The binder covered a mostly helical face of a hemerythrin-like domain-containing protein from unclassified Elusimicrobiota, where exposed hydrophobic side chains lie among charged ones and a short loop borders one end.

Target sequence: MPYAYDQATMTTGIDTIDEQHRKLFDMINEIERMMGGYAPDRNTKISGLISGLVNYAMNHFAHEEGLMEKHKCQTAEVNKLAHARFTKQVGTWVERWQKSQDPAIVQEMGAFLGQWLSGHICTIDVGLRRCSQSSKH

Starting 91-residue minibinder: MKTYEELREEVLRIAEELLEKMRKNGNPEEYFRIAISLIEEMDPYELRLLAKALKKARERDPEDFPRMIIAVAPPREDQEEIEELKRELRQ

This is the structural model for those sequences.
Amino acid sequence: MPYAYDQATMTTGIDTIDEQHRKLFDMINEIERMMGGYAPDRNTKISGLISGLVNYAMNHFAHEEGLMEKHKCQTAEVNKLAHARFTKQVGTWVERWQKSQDPAIVQEMGAFLGQWLSGHICTIDVGLRRCSQSSKH
Amino acid sequence: MKTYEELREEVLRIAEELLEKMRKNGNPEEYFRIAISLIEEMDPYELRLLAKALKKARERDPEDFPRMIIAVAPPREDQEEIEELKRELRQ
Repeated sequence: MPYAYDQATMTTGIDTIDEQHRKLFDMINEIERMMGGYAPDRNTKISGLISGLVNYAMNHFAHEEGLMEKHKCQTAEVNKLAHARFTKQVGTWVERWQKSQDPAIVQEMGAFLGQWLSGHICTIDVGLRRCSQSSKH
Repeated sequence: MKTYEELREEVLRIAEELLEKMRKNGNPEEYFRIAISLIEEMDPYELRLLAKALKKARERDPEDFPRMIIAVAPPREDQEEIEELKRELRQ
């Protein structure tokens, strides 16, 4: 099932962050689409997509954390904490995938990624809307 | 510089203080149980971040504590328990 970015519930009010959130959902869905299809080099392509997702996420995290620090958001530390724990969990999934290349691992990872991203945005990242407006002067 | 154990003990003390302030609302013991589990597995970087976030909640709004715990809790087999806590927070 595709995971969906929803502007009405997920917007942070910052266009670059919202675009990055949308891109993250697109990357998660591409991994799941590749898993459901057949290709001779599917596992190599999935590994590349996972690496691309991780790299994009790390850059997105750094951008988002920088904005929360700049605007002195109340959630700045919990955001960094959530990102650190996500990074450890994804590392665990990547290690398991590399050892077995079992499709079930990618399915579990995809479900985790989609659920985590939606919850993270709606719980923490939407707070940027308030704290960035408070500091506009 | 605090040892790893001193840092964990500090984070647990602040978490317990916040939980005591919340005991009039819902099921605070479930939040504390989740917090203990998280704190036990956190490295020093994560513990320092959590300590700072908890100190901010202590100064501003103790009700931030359960939202923080739910936001950083991993998906688990007790996912329904976490969803129940989220519903209580929204009401």

All structures and binding effects here were computed, so however reasonable they look, they remain unmeasured predictions.

At the start, the binder's Met42, Glu46, Leu49, Leu50 and Val72 surrounded target Leu81. Binder Glu41 paired with target Arg85, Asp43 and Glu46 with target Lys88, and Lys56 with target Glu77. Each round mutated the current lead, initially this design.

Round 1, L38R/E41Q/K56L, gave a far poorer predicted binder. Leu38 had grazed target Arg85, while Glu41 and Lys56 had formed salt bridges. The variant could not be placed reliably on the target, perhaps because it removed those charge pairs and put a positive side chain near Arg85.

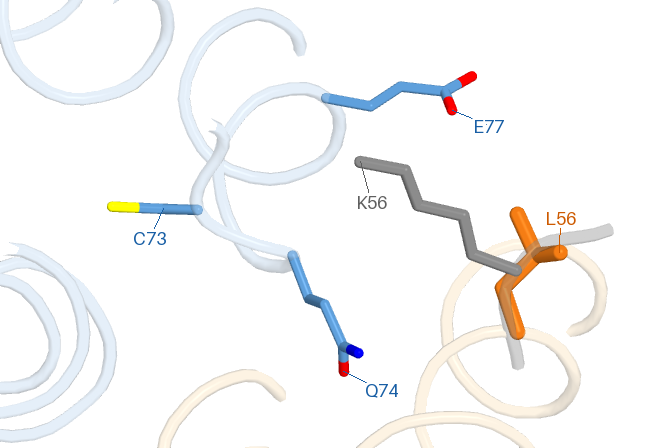
K56L beside target Cys73, Gln74 and Glu77, with the old side chain gray, the new one orange and target residues blue. Here and below, any dashes link polar atoms that lie close in one sampled model; the text goes by what most predictions agree on, which may be fewer bonds.

In round 2, E46W/K56F was expected to hurt badly. Both helix 3 residues had combined packing with charge pairing, Glu46 at target Leu81 and Lys88, and Lys56 at target Gln74 and Glu77. Bulky aromatics cannot replace salt bridges, which may explain why no convincing binding mode emerged.

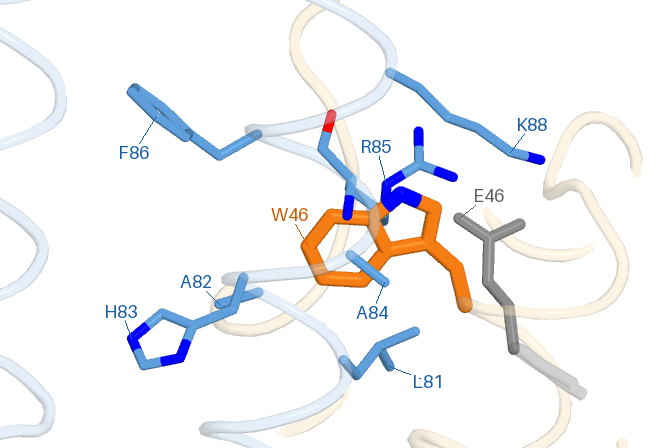
E46W overlaid on the earlier pose, near target Leu81, Arg85 and Lys88.

With R58L/P74Y/P75A in round 3, the modelled interface improved. Position 58 had no stable target contact before or after. On helix 4, Tyr74 reached target Gly119, which Pro74 had not; glycine's missing side chain can leave room for a ring. Ala75 rested against target Arg85, whereas Pro75 had touched Phe112.

Binder Glu77 also gained contact with target Trp93 and a salt bridge to Arg96, although Val72 lost its contact with target Ala82 and its backbone hydrogen bond to Arg85, and binder Arg76 came close to that like charge. Removing the prolines may have let helix 4 settle differently, but no mutation was isolated. All three were carried forward.

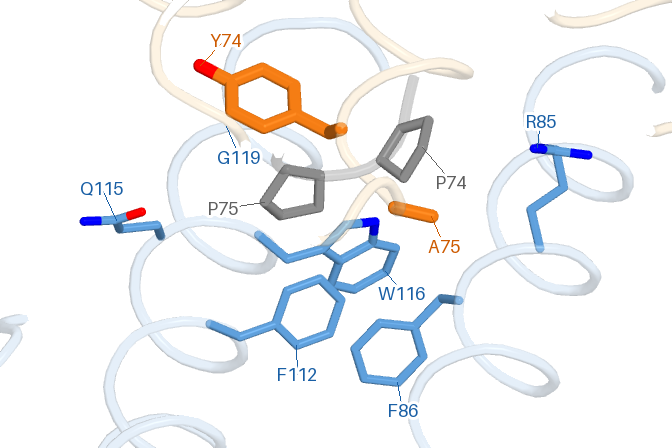
P74Y and P75A, with the old binder overlaid on the new pose, near target Arg85, Phe112 and Gly119.

Round 4 tried E41P/E46Q/E77D, which was predicted to bind much more weakly. Glu41 and Glu46 both paired with target Arg85 in the current lead, and Glu46 also with Lys88. Neutralizing them, adding a helical proline and shortening the binder's Glu77 could each have contributed; no dependable pose remained to inspect.

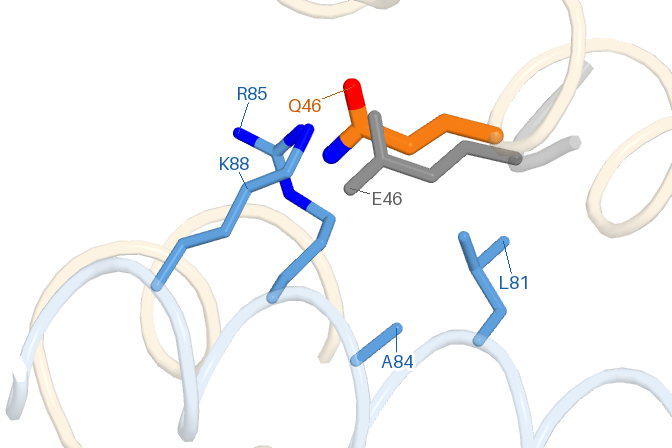
E46Q overlaid on the earlier pose, with target Leu81, Arg85 and Lys88.

K52R/Q79E, in round 5, was inferior by the score. Arg52 lay against target Glu77 just as Lys52 had. Gln79, on helix 5, had brushed target Phe112, Gln115 and Trp116, and Glu79 lost that light contact. A charge may suit this partly aromatic patch poorly, though the evidence is thin.

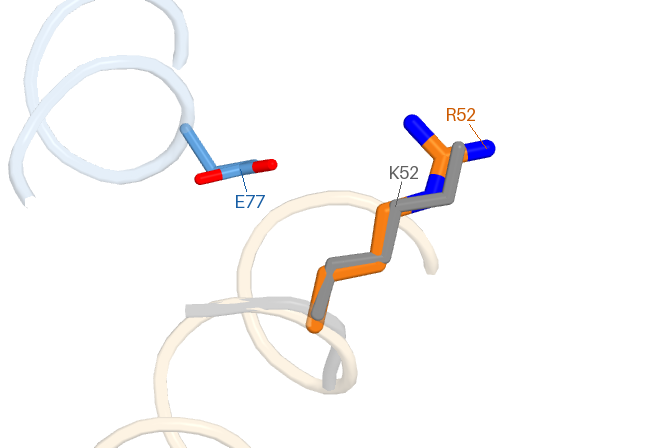
K52R next to target Glu77.

The modelled interface deteriorated sharply in round 6 with D43S/E46N/Y74I. These mutations removed the acids that paired with target Lys88, along with the ring over target Gly119. The binder's placement became uncertain, plausibly because small neutral side chains left that lysine without a partner.

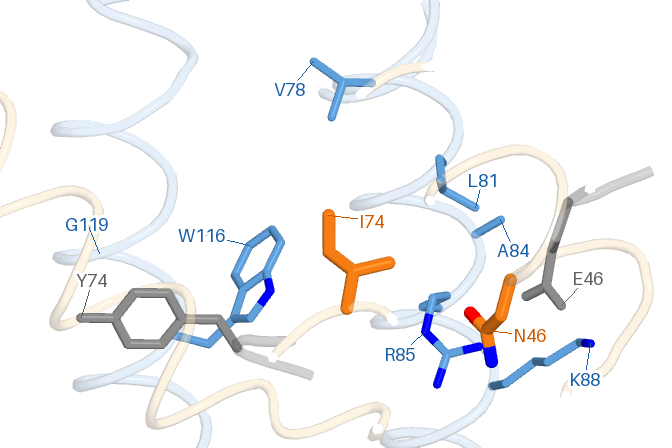
E46N and Y74I overlaid on the earlier pose, near target Arg85, Lys88 and Gly119.

Round 7, R60N/R76D, left predicted binding about the same. Asn60 kept the hydrogen bond to target Gln74 but not Arg60's packing. Asp76 turned a like-charge encounter with target Arg85 into a salt bridge, while binder Glu77 lost its contacts with target Trp93 and Arg96. Gains and losses may have cancelled, and neither mutation was kept.

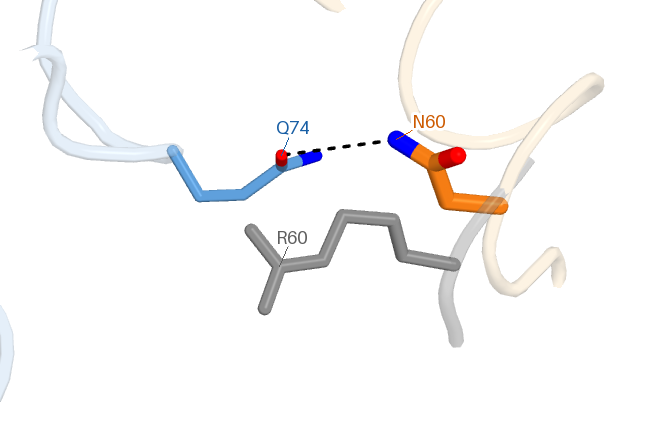
R60N beside target Gln74.

In round 8, E46M/K56S/Q79H made a much poorer predicted binder. Lys56 had been hydrogen-bonding to the target's Cys73 backbone and to Gln74 while pairing with Glu77, a span serine is too short to cover. Met46 gave up the salt bridges to target Arg85 and Lys88, and His79 replaced a marginal contact. Without a trustworthy pose, lost charge pairing was only the likeliest explanation.

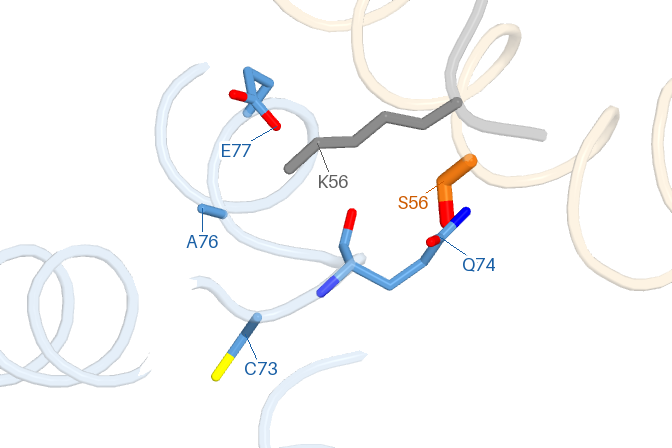
K56S overlaid on the earlier pose, with target Cys73, Gln74 and Glu77.

L50F/I70L followed in round 9 and was predicted to bind more tightly. Phe50, on helix 3, packed against target Leu81 as leucine had, perhaps covering it more fully. Position 70 still only skimmed target Thr123. Elsewhere, binder Ala53 met target Glu77, Ala71 met Thr123, and the binder's Glu77 exchanged its Arg96 salt bridge for a hydrogen bond to target Gln89. This suggested a closer overall fit, attributable only to the pair, and the variant became the current lead.

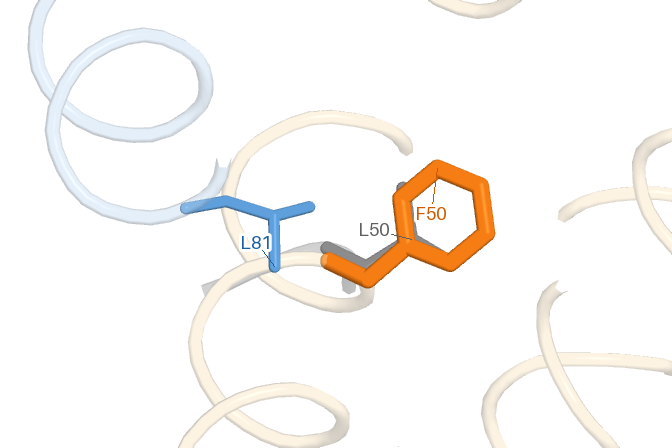
L50F against target Leu81.

Round 10's R60N/L70Q was expected to hurt. Asn60 touched target Gln74 without Arg60's hydrogen bond, and Gln70 lost Leu70's slight contact with Thr123. Binder Glu46 also lost its bridge to target Arg85, and binder Glu77 left Gln89. Since R60N had been tolerated in another combination, the polar residue at 70 was the stronger suspect.

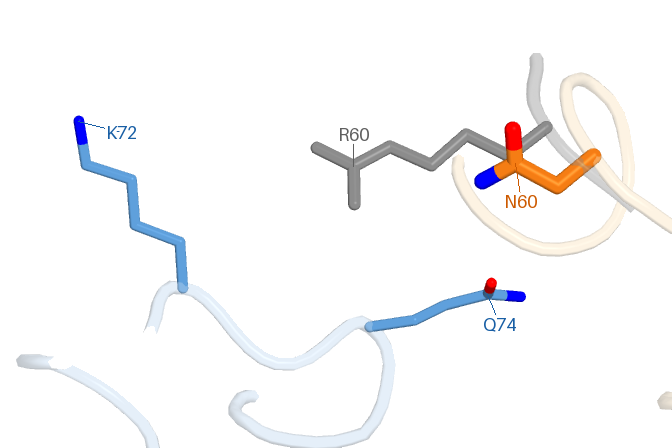
R60N near target Lys72 and Gln74.

M68I/V72I, in round 11, came out roughly level by the score and was not adopted. Ile68 retained Met68's packing on target Val78, and Ile72 added Val78 to valine's contacts with Leu81 and Arg85. Losing binder Ala53's contact with target Glu77 and Arg67's with Thr123 may have offset that addition.

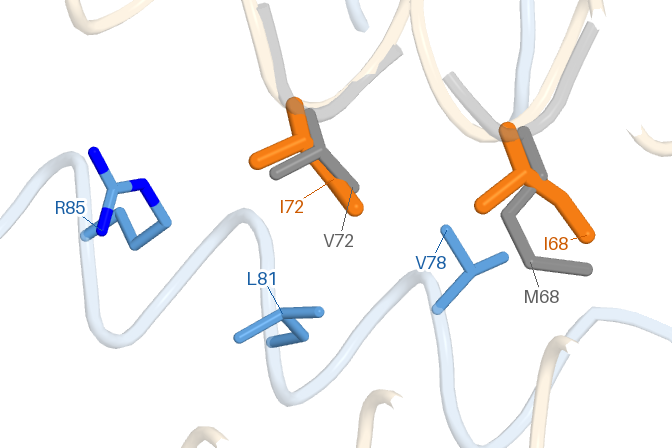
M68I and V72I near target Val78, Leu81 and Arg85.

Round 12 tested I69L/V72I, and the modelled interface deteriorated. Position 69 made no lasting target contact either way, while Ile72 kept Leu81 but lost Arg85. Binder Ala75 and Arg76 gained packing on target Ala82 and Arg85, but Glu41's salt bridge disappeared, as did contacts from Ala53 and Ala71. Helix 4 may have shifted to accommodate the changes.

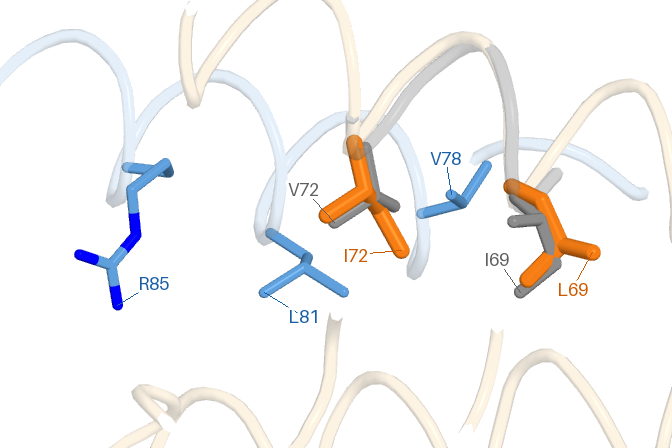
I69L and V72I with target Val78, Leu81 and Arg85.

R76D/Q79E was a poorer predicted binder in round 13. Asp76 bridged to target Arg85, which Arg76 had merely grazed, and position 79 stayed marginal at Gln115. Meanwhile, binder Lys56 lost its backbone hydrogen bond to target Gln74, binder Glu77 its bond to Trp93, and Ala53 its packing. The new charge pair apparently did not compensate.

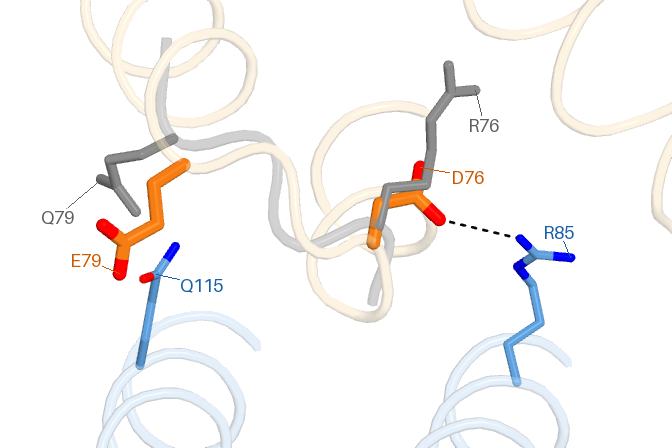
R76D and Q79E beside target Arg85 and Gln115.

In round 14, V72I/R76D/L89M was far inferior by the score. Ile72 traded target Arg85 for Val78, and Asp76 paired with Arg85 while binder Glu46 stopped doing so. Ala53 and Ala71 lost packing too. Neither leucine nor methionine at binder position 89 held a target contact, so the size of the drop was not readily explained.

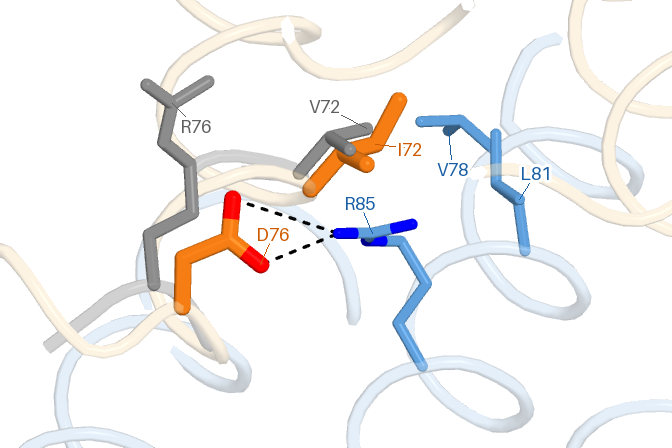
V72I and R76D near target Val78, Leu81 and Arg85.

Round 15, L38D/L49W/Y74T, was expected to hurt severely, and no credible pose was found. Leu49 had nestled among target Glu77, Lys80 and Leu81, where tryptophan may be too large. Thr74 removed the ring over Gly119, and Asp38, though near target Arg85, introduced a charge that might have disturbed helix 2.

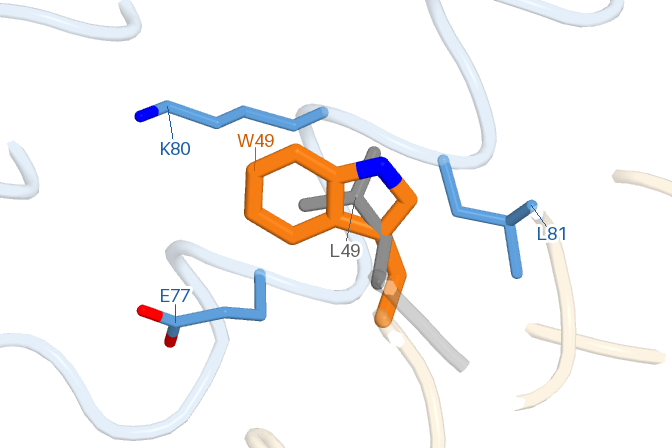
L49W among target Glu77, Lys80 and Leu81.

With R60N/R67K in round 16, the modelled interface was essentially as good as before, and the current lead stayed. Asn60 preserved the hydrogen bond to target Gln74, though binder Asp64 lost its own. Lys67 only brushed Thr123, where Arg67 had packed. These edge contacts seemed forgiving.

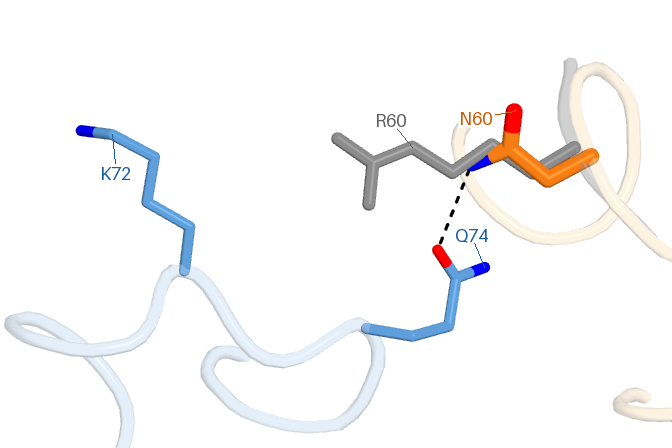
R60N with target Lys72 and Gln74.

V72I/R76D, in round 17, was predicted to bind more weakly. Ile72 touched only target Leu81, and Asp76 again gained Arg85 as binder Glu46 lost it, hinting at competition between the acids. Ala53's packing and Lys56's backbone bond also went. The drop was milder than in round 14, suggesting that L89M had added harm there, perhaps through the binder's own fold.

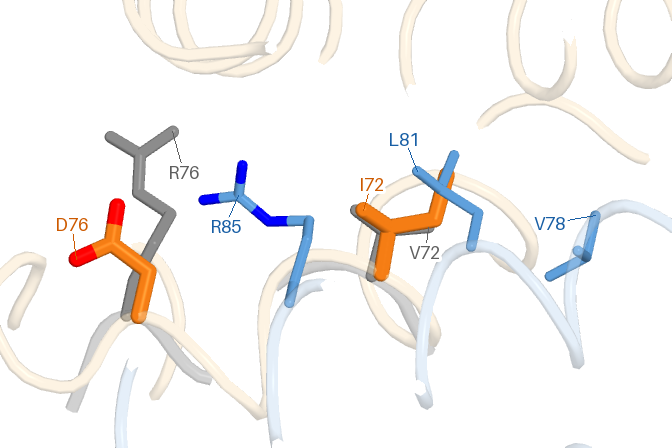
V72I and R76D beside target Val78, Leu81 and Arg85.

Round 18 introduced A53Y/Y74M/E77Y, a far poorer predicted binder. Tyr53 kept target Val78 but lost Glu77, and Met74 still covered Gly119. Tyr77 lost the binder glutamate's hydrogen bonds to target Gln89 and Trp93 and its packing there and on Phe112. Binder Tyr45 left target Ala84, and Lys56 lost its Cys73 bond and Glu77 packing, possibly because the bulk at 53 pushed helix 3 away.

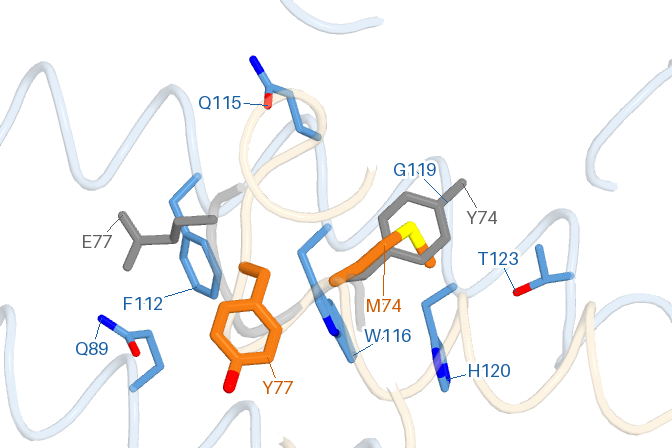
Y74M and E77Y near target Gln89, Phe112 and Gly119.

The best design was therefore the one from round 9, carrying L50F/R58L/I70L/P74Y/P75A. It was a better predicted binder than the start, with a confidently modelled interface.

Final sequence: MKTYEELREEVLRIAEELLEKMRKNGNPEEYFRIAISLIEEMDPYELRLFAKALKKALERDPEDFPRMILAVAYAREDQEEIEELKRELRQ

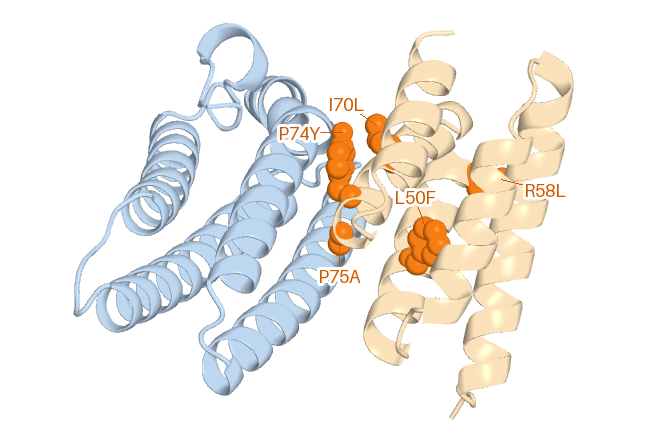
The final complex, with the target pale blue, the binder pale orange and side chains differing from the start as orange spheres.

The predictions favored a hydrophobic center on target Leu81 and Val78, supplied by binder Met42, Leu49, Phe50, Met68 and Val72, with small Ala53 and Ala71 alongside. Around it, they favored acids at binder positions 41, 43 and 46 facing target Arg85 and Lys88, and Lys56 spanning the target's loop and Glu77. The preferred designs also had Tyr74 over target Gly119, alanine at 75, and a binder glutamate at 77 reaching Gln89 and Trp93, while positions 60 and 67 looked more tolerant.

Because mutations came in groups, the cautions apply to combinations. Every variant replacing Glu46 or Lys56 fared far worse, as did those with large aromatics at 49 or 53. Neither isoleucine at 72 nor an extra salt bridge from Asp76 ever came with a predicted gain, so the models favored preserving the existing fit over adding a contact that might displace others.